Our target was phosphoglycerate mutase 2 from bacteria: MVLVRHGETAWSRAGRHTGRTDLPLTEAGEAEARRLEPALAGRFFAQVLCSPLQRARRTCELAGLAPQAAFDPDLQEWDYGLYEGLTSPQIHAEVPGWLVFRDGCPEGETPEAVAARVDRVIERVRAVDGPVALFAHGHLLRVLAARWLGLPAAAGAHLLLDTSTLSTLAWYQGVPALGCWNAPLVQS

We started from this antibody Fv, its heavy (H:) and light (L:) chains each numbered sequentially: VH: QVQLVQSGAEVKKPGASVKVSCKASGYTFTLHNMHWVRQAPGQGLEWMGYIYPDDGNTNYHQNFKDRVTMTRDTSISTAYMELSRLRSDDTAVYYCARELIELLRRSGFDPWGQGTTVTVSS VL: DIVMSQSPSSLSASVGDRVTITCKSSQSLQYLSVQSRQLAWYQQKPGKSPKLLIYWVSSRASGVPDRFSGSGSGTDFTLTISSLQPEDFATYYCQQRNYPDTFGQGTKLEIK

A model of the two together, with the target as the first chain:
Amino acid sequence: MVLVRHGETAWSRAGRHTGRTDLPLTEAGEAEARRLEPALAGRFFAQVLCSPLQRARRTCELAGLAPQAAFDPDLQEWDYGLYEGLTSPQIHAEVPGWLVFRDGCPEGETPEAVAARVDRVIERVRAVDGPVALFAHGHLLRVLAARWLGLPAAAGAHLLLDTSTLSTLAWYQGVPALGCWNAPLVQS
Amino acid sequence: QVQLVQSGAEVKKPGASVKVSCKASGYTFTLHNMHWVRQAPGQGLEWMGYIYPDDGNTNYHQNFKDRVTMTRDTSISTAYMELSRLRSDDTAVYYCARELIELLRRSGFDPWGQGTTVTVSS
Amino acid sequence: DIVMSQSPSSLSASVGDRVTITCKSSQSLQYLSVQSRQLAWYQQKPGKSPKLLIYWVSSRASGVPDRFSGSGSGTDFTLTISSLQPEDFATYYCQQRNYPDTFGQGTKLEIK
């Protein structure tokens, strides 16, 4: 399973929690996402799943995979509720040590709610006979990786994930495992 | 008491640039977006963009993206807006405004600076 | 951009009157934010900067008299002044805050 976090937006560049606010990619984000096409060239995917939010859709399109993509609402970013559009420094000024993977967001999603919907995605991916690509969001994909490994959503805090990187989830002798994680796109 | 104090009025010719300052006091300058809004004579309010003083990241309205630069100096709690390649229709009052956060939710703009009149005439 | 349309564009009223100003957005604000309520109102007197009156549709800013109230949802929002005072004659603007920020064109409230 190949995981792709969407390209840069104005809010991701600024470290702003972006849930359901449907921002476009920046020019830099589009350029970054175009580099995915050669990096994924020659790979076969039995299925491509994409978040319906435009930043993920556009990233998938620029990677050359939009014609085969199916939209999956369970791949939408963490719903940050009241914290939508705030930076971590802004939140920490009032709630020191706040961590989304542990604490969730008021009027948004709990870690358990995000875990439940990524578990549904994992179940669907396991039913596919062949490799799958997922185009989605930073906090969601970190929880998805934690859940793939059989860890709680809180373990997502330990998995850094940059925009337009490649990550893989794999198997070791029937055991769910990380493959490559947060890999920059390599020029050869 | 929270205050935003802007630099004085400017008269410019077409093609020139203007840089307006906005000095903040009475709050944590780095934790609040600083917005810039202009108002042409007899017209309504037009949002130009903002800067986040903590890291200096900016977000500009598409209409200004190629001509506006917003900066800050956190050591003196001051934000700046520079508009280049001025035209006569850039004649306006330019305001800075702090984005307020109430109960950890984004709210409105409070306070506003007193405004800086920029007149562009040939 | 989300267009904010105010009505009326101007209004004459007397001290003690009840006044309602409306603001309509070009798309539902509920679909654009989980907060669903990123709508503010400002008062501006001639030669002065705007002053925040209402945020989150209906919350009064600090120091704003209780004769000012806001309501609405979806695309339709209102500012009500229950009993006009002499200091309330000004121009009023609505603002939506679901990127990019946009303002209504203003409603001028004049003494009759």
């Amino acid at each position: 399973m190949v995981l792709v976090r969407h390209g840069e937006t104005a809010w991701s560049r600024a470290g702003r929690h972006t849930g359901r606010t449907d921002l476009p990619l920046t020019e830099a984000g589009e350029a970054e996402a175009r580099r995915l096409e050669p990096a994924l060239a020659g790979r076969f995917f039995a299925q491509v799943l994409c978040s319906p939010l435009q930043r993920a859709r556009r990233t998938c399109e620029l990677a050359g995979l939009a014609p085969q993509a199916a939209f999956d609402p369970d791949l939408q970013e963490w719903d940050y509720g009241l914290y939508e559009g705030l930076t971590s420094p802004q939140i920490h000024a009032e709630v020191p040590g706040w961590l989304v993977f542990r604490d969730g967001c008021p009027e948004g999603e709990t870690p358990e709610a995000v875990a439940a919907r990524v578990d549904r995605v994992i179940e669907r991916v396991r039913a596919v006979d062949g490799p799958v690509a997922l185009f989605a969001h930073g906090h969601l994909l970190r929880v998805l990786a934690a859940r793939w490994l059989g860890l709680p959503a809180a373990a997502g805090a330990h998995l850094l994930l940059d925009t337009s990187t490649l990550s893989t989830l794999a198997w070791y002798q029937g055991v769910p495992a990380l493959g490559c994680w947060n890999a920059p796109l390599v020029q050869s | 008491q929270v205050q935003l104090v802007q630099s004085g009025a400017e008269v410019k010719k077409p093609g020139a640039s203007v840089k307006v300052s906005c000095k903040a006091s009475g709050y944590t300058f780095t934790l609040h977006n600083m917005h810039w809004v202009r108002q042409a004579p007899g017209q309504g309010l037009e949002w130009m963009g903002y800067i986040y003083p903590d890291d200096g990241n900016t977000n500009y309205h598409q209409n200004f993206k190629d001509r506006v630069t917003m900066t800050r100096d956190t050591s003196i709690s001051t934000a700046y807006m520079e508009l280049s390649r001025l035209r006569s229709d850039d004649t306006a009052v330019y305001y800075c405004a702090r984005e307020l956060i109430e109960l950890l939710r984004r709210s409105g703009f409070d306070p506003w600076g007193q405004g800086t009149t920029v007149t562009v005439s040939s | 951009d989300i267009v904010m349309s105010q009505s009326p564009s101007s209004l004459s009223a007397s001290v003690g009157d009840r006044v309602t100003i409306t603001c309509k957005s070009s798309q539902s604000l509920q679909y654009l934010s989980v907060q669903s309520r990123q709508l503010a109102w400002y008062q501006q007197k001639p030669g002065k900067s705007p002053k925040l009156l209402i945020y989150w549709v209906s919350s009064r800013a600090s120091g704003v008299p209780d004769r000012f109230s806001g309501s609405g949802s979806g695309t339709d929002f209102t500012l009500t002044i229950s009993s006009l005072q002499p200091e309330d004659f000004a121009t009023y603007y609505c603002q939506q805050r679901n990127y990019p920020d946009t303002f209504g064109q203003g409603t001028k409230l004049e003494i009759k």

Every structure and effect on binding here was a computed prediction, and none was measured.

## Design 1: H:Leu104Phe

When H:Leu104Phe was applied to the binder, predicted binding went down. In CDR-H3, the leucine had rested against the target's Tyr83 and Glu94. With phenylalanine, the antibody could not be placed reliably, so a poor fit of the larger ring was only an inference. The starting design remained the parent, our best so far.

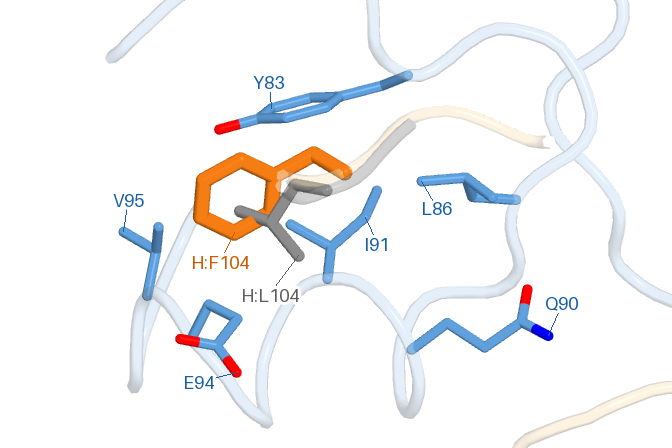
H:Leu104Phe near Tyr83 and Glu94, with the old side chain gray, the new one orange and target residues blue. Here and below, any dashes link polar atoms that lie close in one sampled model; a bond that most other predictions lack is treated as absent in the text.

## Design 2: H:Asn33Asp

H:Asn33Asp appeared to improve modelled binding greatly. In CDR-H1, a hydrogen bond to the target's Arg16 became a salt bridge. Aspartate is nearly the same shape as asparagine, so it probably added charge attraction without needing more room. Although H:Arg106 lost its hydrogen bond to the backbone of target Glu84, this became the parent.

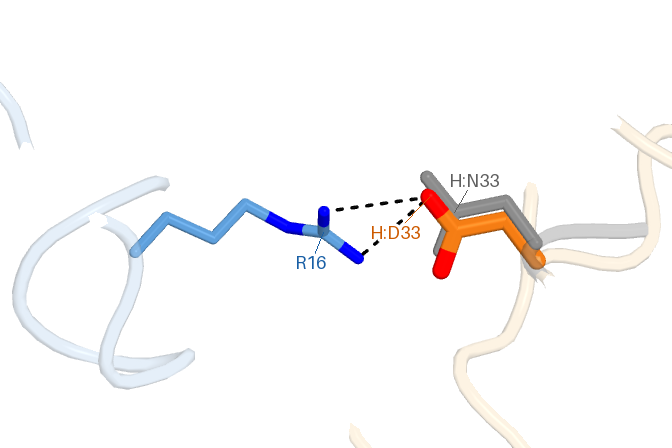
H:Asn33Asp beside the target's Arg16.

## Design 3: H:Leu104Pro

Put simply, H:Leu104Pro made the binder stick less tightly in the prediction. Proline lay against target Leu82 instead of Tyr83 and Glu94, while H:Leu103 picked up Glu94 and L:Trp56 reached Leu82. These contacts apparently could not replace the leucine's, and proline may also have constrained the loop. We kept the parent.

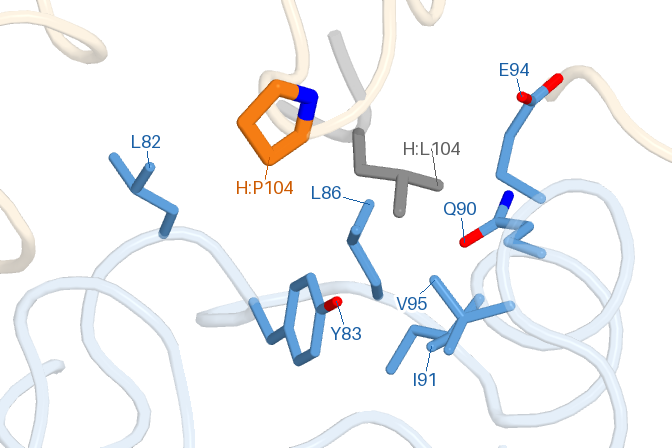
H:Leu104Pro with target Leu82, Tyr83 and Glu94.

## Design 4: H:Tyr52Met + H:Leu104Tyr

With H:Tyr52Met + H:Leu104Tyr in place, the target was expected to be held far more weakly. In CDR-H2, H:Tyr52 had hydrogen-bonded to target Thr87 and pressed against Thr87 and Gln90. Replacing it together with the CDR-H3 leucine left no dependable pose, and we could not divide the blame. Neither mutation was kept.

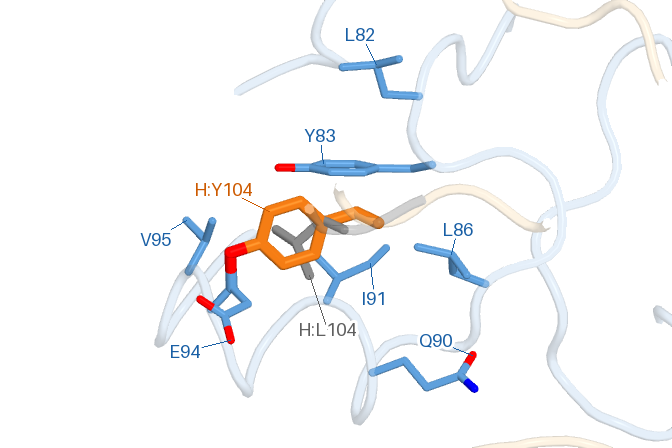
H:Leu104Tyr among target Tyr83, Leu86 and Glu94.

## Design 5: H:Tyr50Asn

The H:Tyr50Asn variant was predicted to bind about as well as the parent. This CDR-H2 tyrosine had leaned on target Arg16 and hydrogen-bonded to it, whereas asparagine made no lasting contact. Perhaps H:Asp33 already held that arginine well enough. The parent stayed, with its tyrosine.

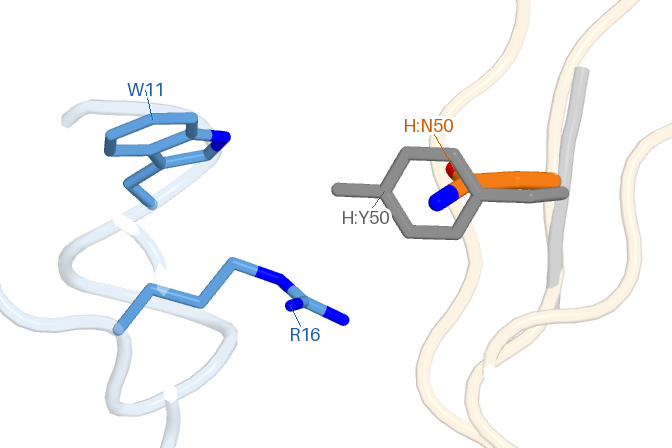
H:Tyr50Asn near target Trp11 and Arg16.

## Design 6: H:Tyr52His

Carrying H:Tyr52His, the binder was computed to bind far less readily. No trustworthy pose emerged, so there were no new contacts to read. Histidine's smaller, more polar ring presumably could not stand in for tyrosine against target Thr87 and Gln90. We dropped it.

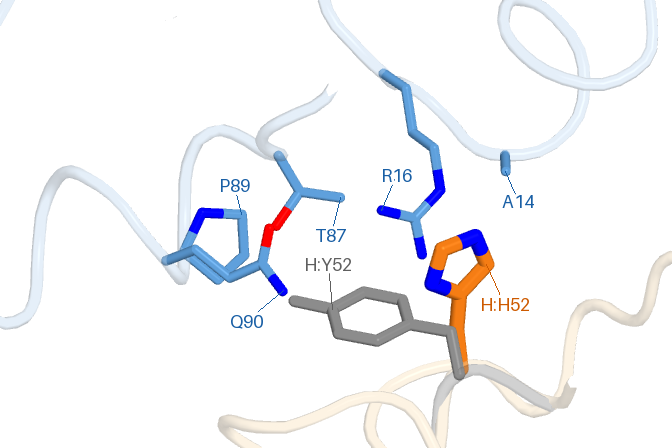
H:Tyr52His laid onto the parent's pose, with target Thr87 and Gln90.

## Design 7: H:Tyr52Phe

When H:Tyr52Phe was applied, predicted binding fell. The ring still lay against target Thr87 and Gln90, but without the hydroxyl, the hydrogen bond to Thr87 was gone. The loss was milder than with histidine, suggesting that both the six-membered ring and its hydroxyl contributed. Tyrosine stayed.

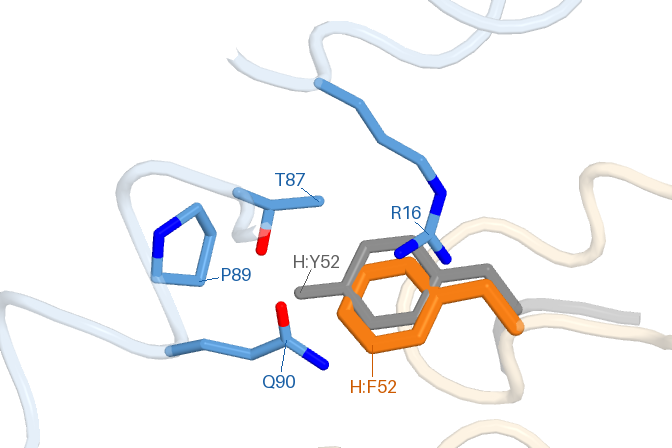
H:Tyr52Phe beside target Thr87, Pro89 and Gln90.

## Design 8: H:Leu104Phe + L:Leu32Ile

H:Leu104Phe + L:Leu32Ile appeared to impair modelled binding severely. In CDR-L1, L:Leu32 had rested on target Arg20, but now the complex had no convincing arrangement. The phenylalanine had already hurt on its own, making it a suspect, though that was in a different parent and isoleucine's share was unknown. We kept neither.

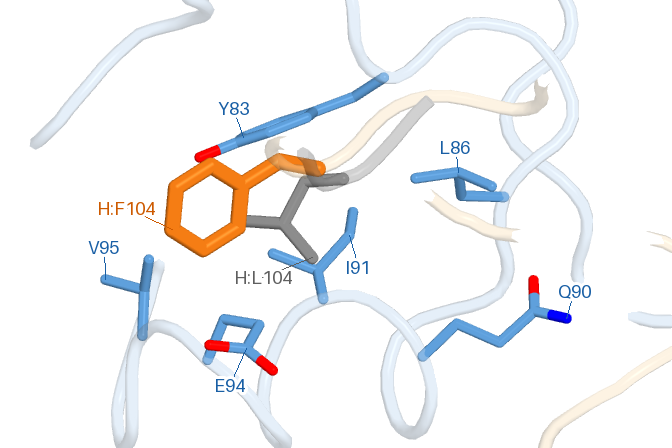
H:Leu104Phe with target Tyr83, Ile91 and Glu94.

## Design 9: H:Ile101Tyr

In short, H:Ile101Tyr made the predicted grip much looser. This CDR-H3 isoleucine had fitted against target Leu86 and Gln90. A long aromatic side chain may have been too bulky there, but with the pose uncertain, contacts could not confirm it. The parent was unchanged.

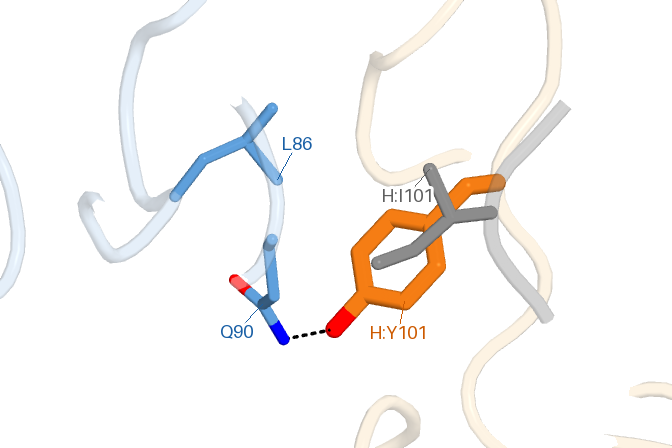
H:Ile101Tyr next to target Leu86 and Gln90.

## Design 10: H:Asp54Tyr + L:Asn98Leu

With H:Asp54Tyr + L:Asn98Leu in place, the target was expected to be held more tightly. The CDR-H2 aspartate had only grazed target Pro89, whereas tyrosine settled against it, as aromatic rings often do with proline. In CDR-L3, neither L:Asn98 nor L:Leu98 touched the target consistently, while elsewhere L:Gln35 gained contact with target Glu107. The tyrosine offered the more visible explanation, but neither mutation was tested alone. Both went into the new parent.

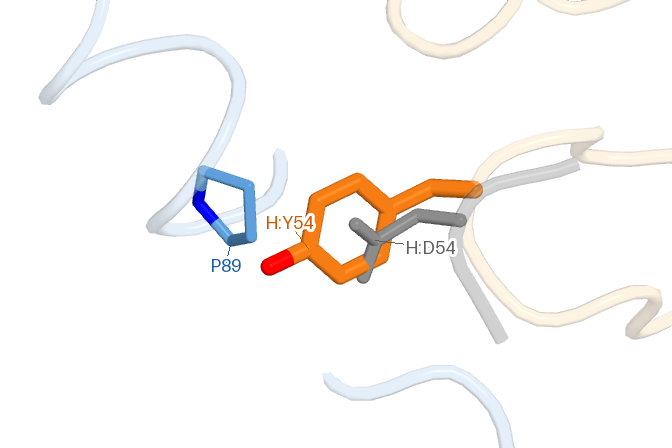
H:Asp54Tyr beside the target's Pro89.

## Design 11: L:Leu32Ser

The L:Leu32Ser variant bound about as well in the prediction. Serine gave up the leucine's contact with target Arg20 and merely brushed Asp79, and L:Gln35 let go of Glu107. Meanwhile, H:Leu104 reached target Leu86 and L:Trp56 reached Leu82, which may have balanced the losses. We stayed with the parent.

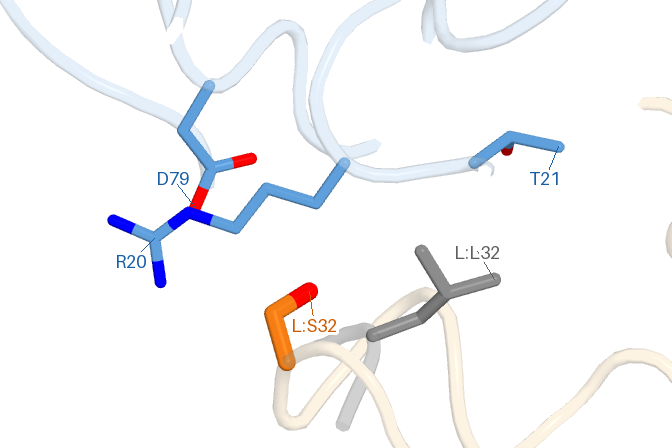
L:Leu32Ser with target Arg20, Thr21 and Asp79.

## Design 12: L:Ser36Phe

Bearing L:Ser36Phe, the binder was computed to bind less readily. The CDR-L1 serine had scarcely reached target Gly81, while phenylalanine lay against Leu82 and Glu107, and L:Gln35 lost its own contact with Glu107. Covering a charged residue with a nonpolar ring may have been costly, though the contacts left the cause open. We set it aside.

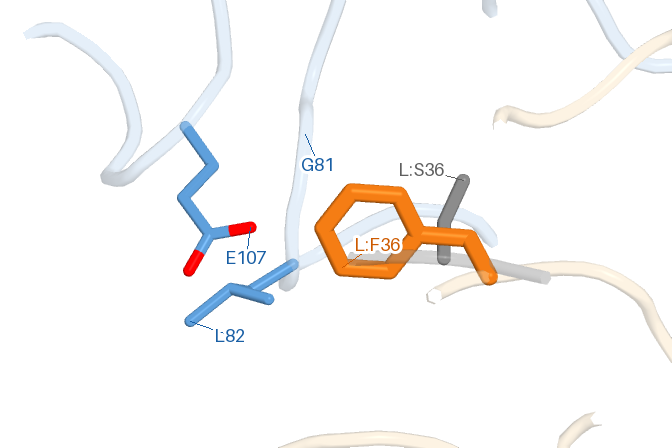
L:Ser36Phe near target Gly81, Leu82 and Glu107.

## Design 13: H:Leu31Trp + L:Tyr99His

When H:Leu31Trp + L:Tyr99His was applied, predicted binding dropped sharply. In CDR-H1, tryptophan kept the backbone hydrogen bond to target Gln90 but rested on Gln90 instead of Pro89. In CDR-L3, histidine retained target Leu23 and Pro24 and added Asp22.

The whole pose also moved. H:Tyr50 gained a hydrogen bond to target Trp11 and H:Leu104 met Leu86, but H:Tyr52 lost its hold on Thr87 and Gln90, and H:Arg106 came close to the similarly charged Arg16. Those last two changes plausibly explained the drop, though we could not pin them on either mutation. The parent stood.

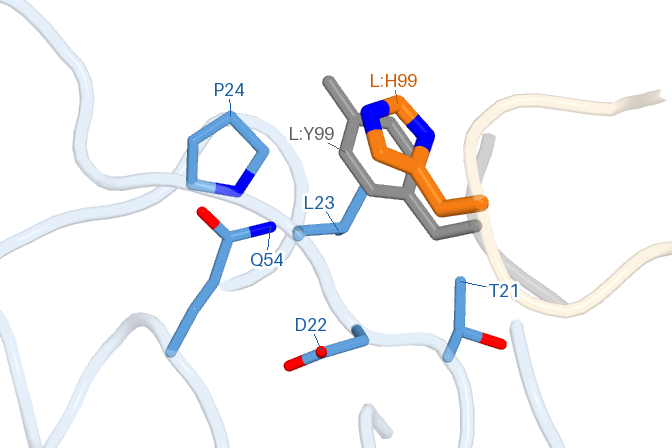
L:Tyr99His with target Asp22, Leu23 and Pro24, the parent laid onto the new pose.

## Design 14: H:Asn57Asp

H:Asn57Asp appeared to improve modelled binding. The CDR-H2 asparagine had sat against target Ala14. Aspartate kept that contact, leaned on Arg13 and formed a salt bridge with it. Nearby, H:Asn59 now touched target Ala10 and hydrogen-bonded to its backbone. As with H:Asp33, pairing an acid with a target arginine seemed the likely reason. This became the parent.

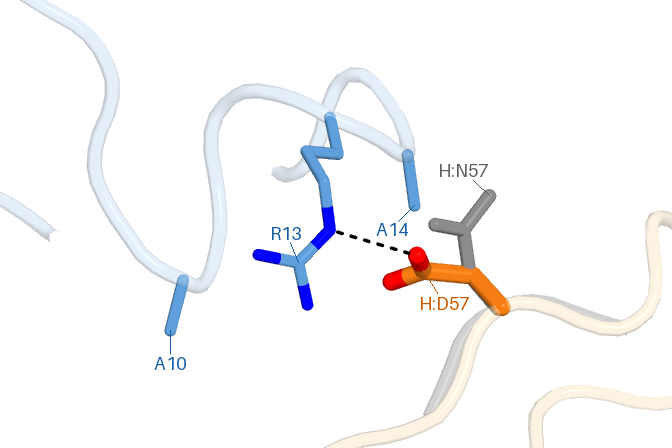
H:Asn57Asp with target Ala10, Arg13 and Ala14.

## Design 15: H:Tyr52Leu

Put simply, H:Tyr52Leu made the binder stick far less tightly in the prediction. Leucine only skimmed target Arg16, Thr87 and Gln90. H:Leu31 also lost Pro89, and H:Asn59 lost hydrogen bonds to Arg13 and the Ala10 backbone, suggesting that the tyrosine had steadied neighbouring contacts as well as its own. We kept the parent.

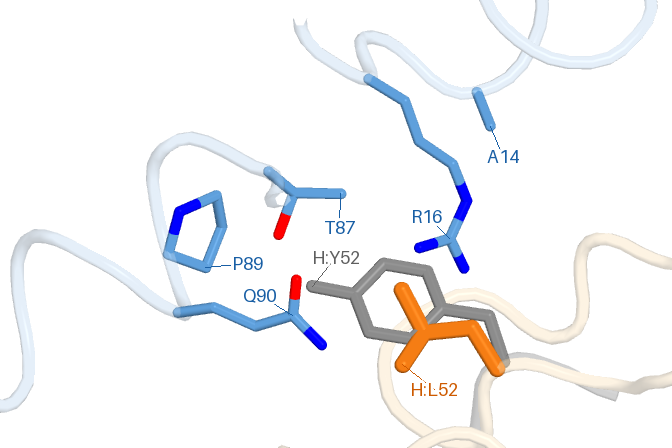
H:Tyr52Leu near target Arg16, Thr87 and Gln90.

## Design 16: H:Leu104Asn

With H:Leu104Asn in place, the target was expected to be held more weakly. Asparagine still touched target Tyr83 and Glu94, while L:Val34 gained Gly81 and L:Gln35 lost Glu107. Presumably a polar amide suited this partly nonpolar patch less well than leucine did, despite their similar size. It was not kept.

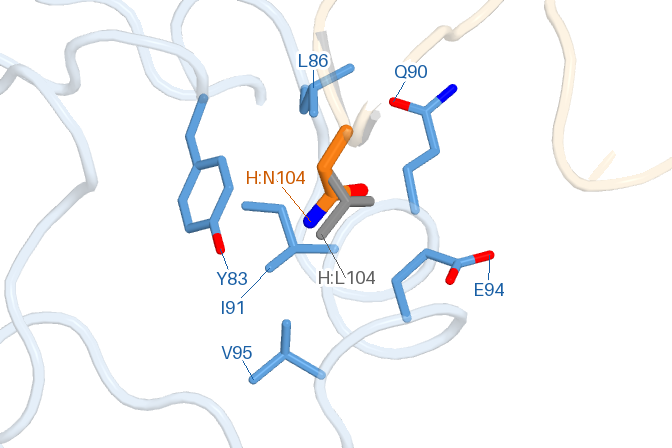
H:Leu104Asn among target Tyr83, Glu94 and Val95.

## What the predictions favored

The best overall was design 14, which carried H:Asn33Asp + H:Asp54Tyr + H:Asn57Asp + L:Asn98Leu and was predicted to bind far better than the start, with a confidently modelled interface.

Its sequence was: VH: QVQLVQSGAEVKKPGASVKVSCKASGYTFTLHDMHWVRQAPGQGLEWMGYIYPYDGDTNYHQNFKDRVTMTRDTSISTAYMELSRLRSDDTAVYYCARELIELLRRSGFDPWGQGTTVTVSS VL: DIVMSQSPSSLSASVGDRVTITCKSSQSLQYLSVQSRQLAWYQQKPGKSPKLLIYWVSSRASGVPDRFSGSGSGTDFTLTISSLQPEDFATYYCQQRLYPDTFGQGTKLEIK

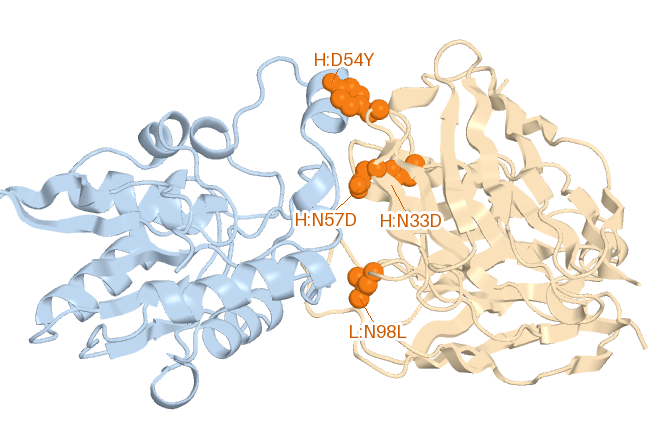
The whole final complex, with the target pale blue, the binder pale orange and side chains that differ from the start as orange spheres.

So what did this target want? The predictions favored short acids facing its arginines, H:Asp33 at Arg16 above all, then H:Asp57 at Arg13. They favored H:Tyr52, with both ring and hydroxyl, against Thr87 and Gln90, and medium-sized aliphatic side chains in CDR-H3, with H:Ile101 on Leu86 and Gln90 and H:Leu104 on Tyr83 and Glu94. H:Tyr54 over Pro89 was supported only jointly with L:Leu98, while H:Tyr50 and L:Leu32 each tolerated a smaller polar replacement.

The predictions argued against replacing H:Tyr52, against bulky aromatics in place of H:Ile101, H:Leu104 or L:Ser36, against proline or asparagine in place of H:Leu104, and against the pose-shifting pair H:Leu31Trp + L:Tyr99His.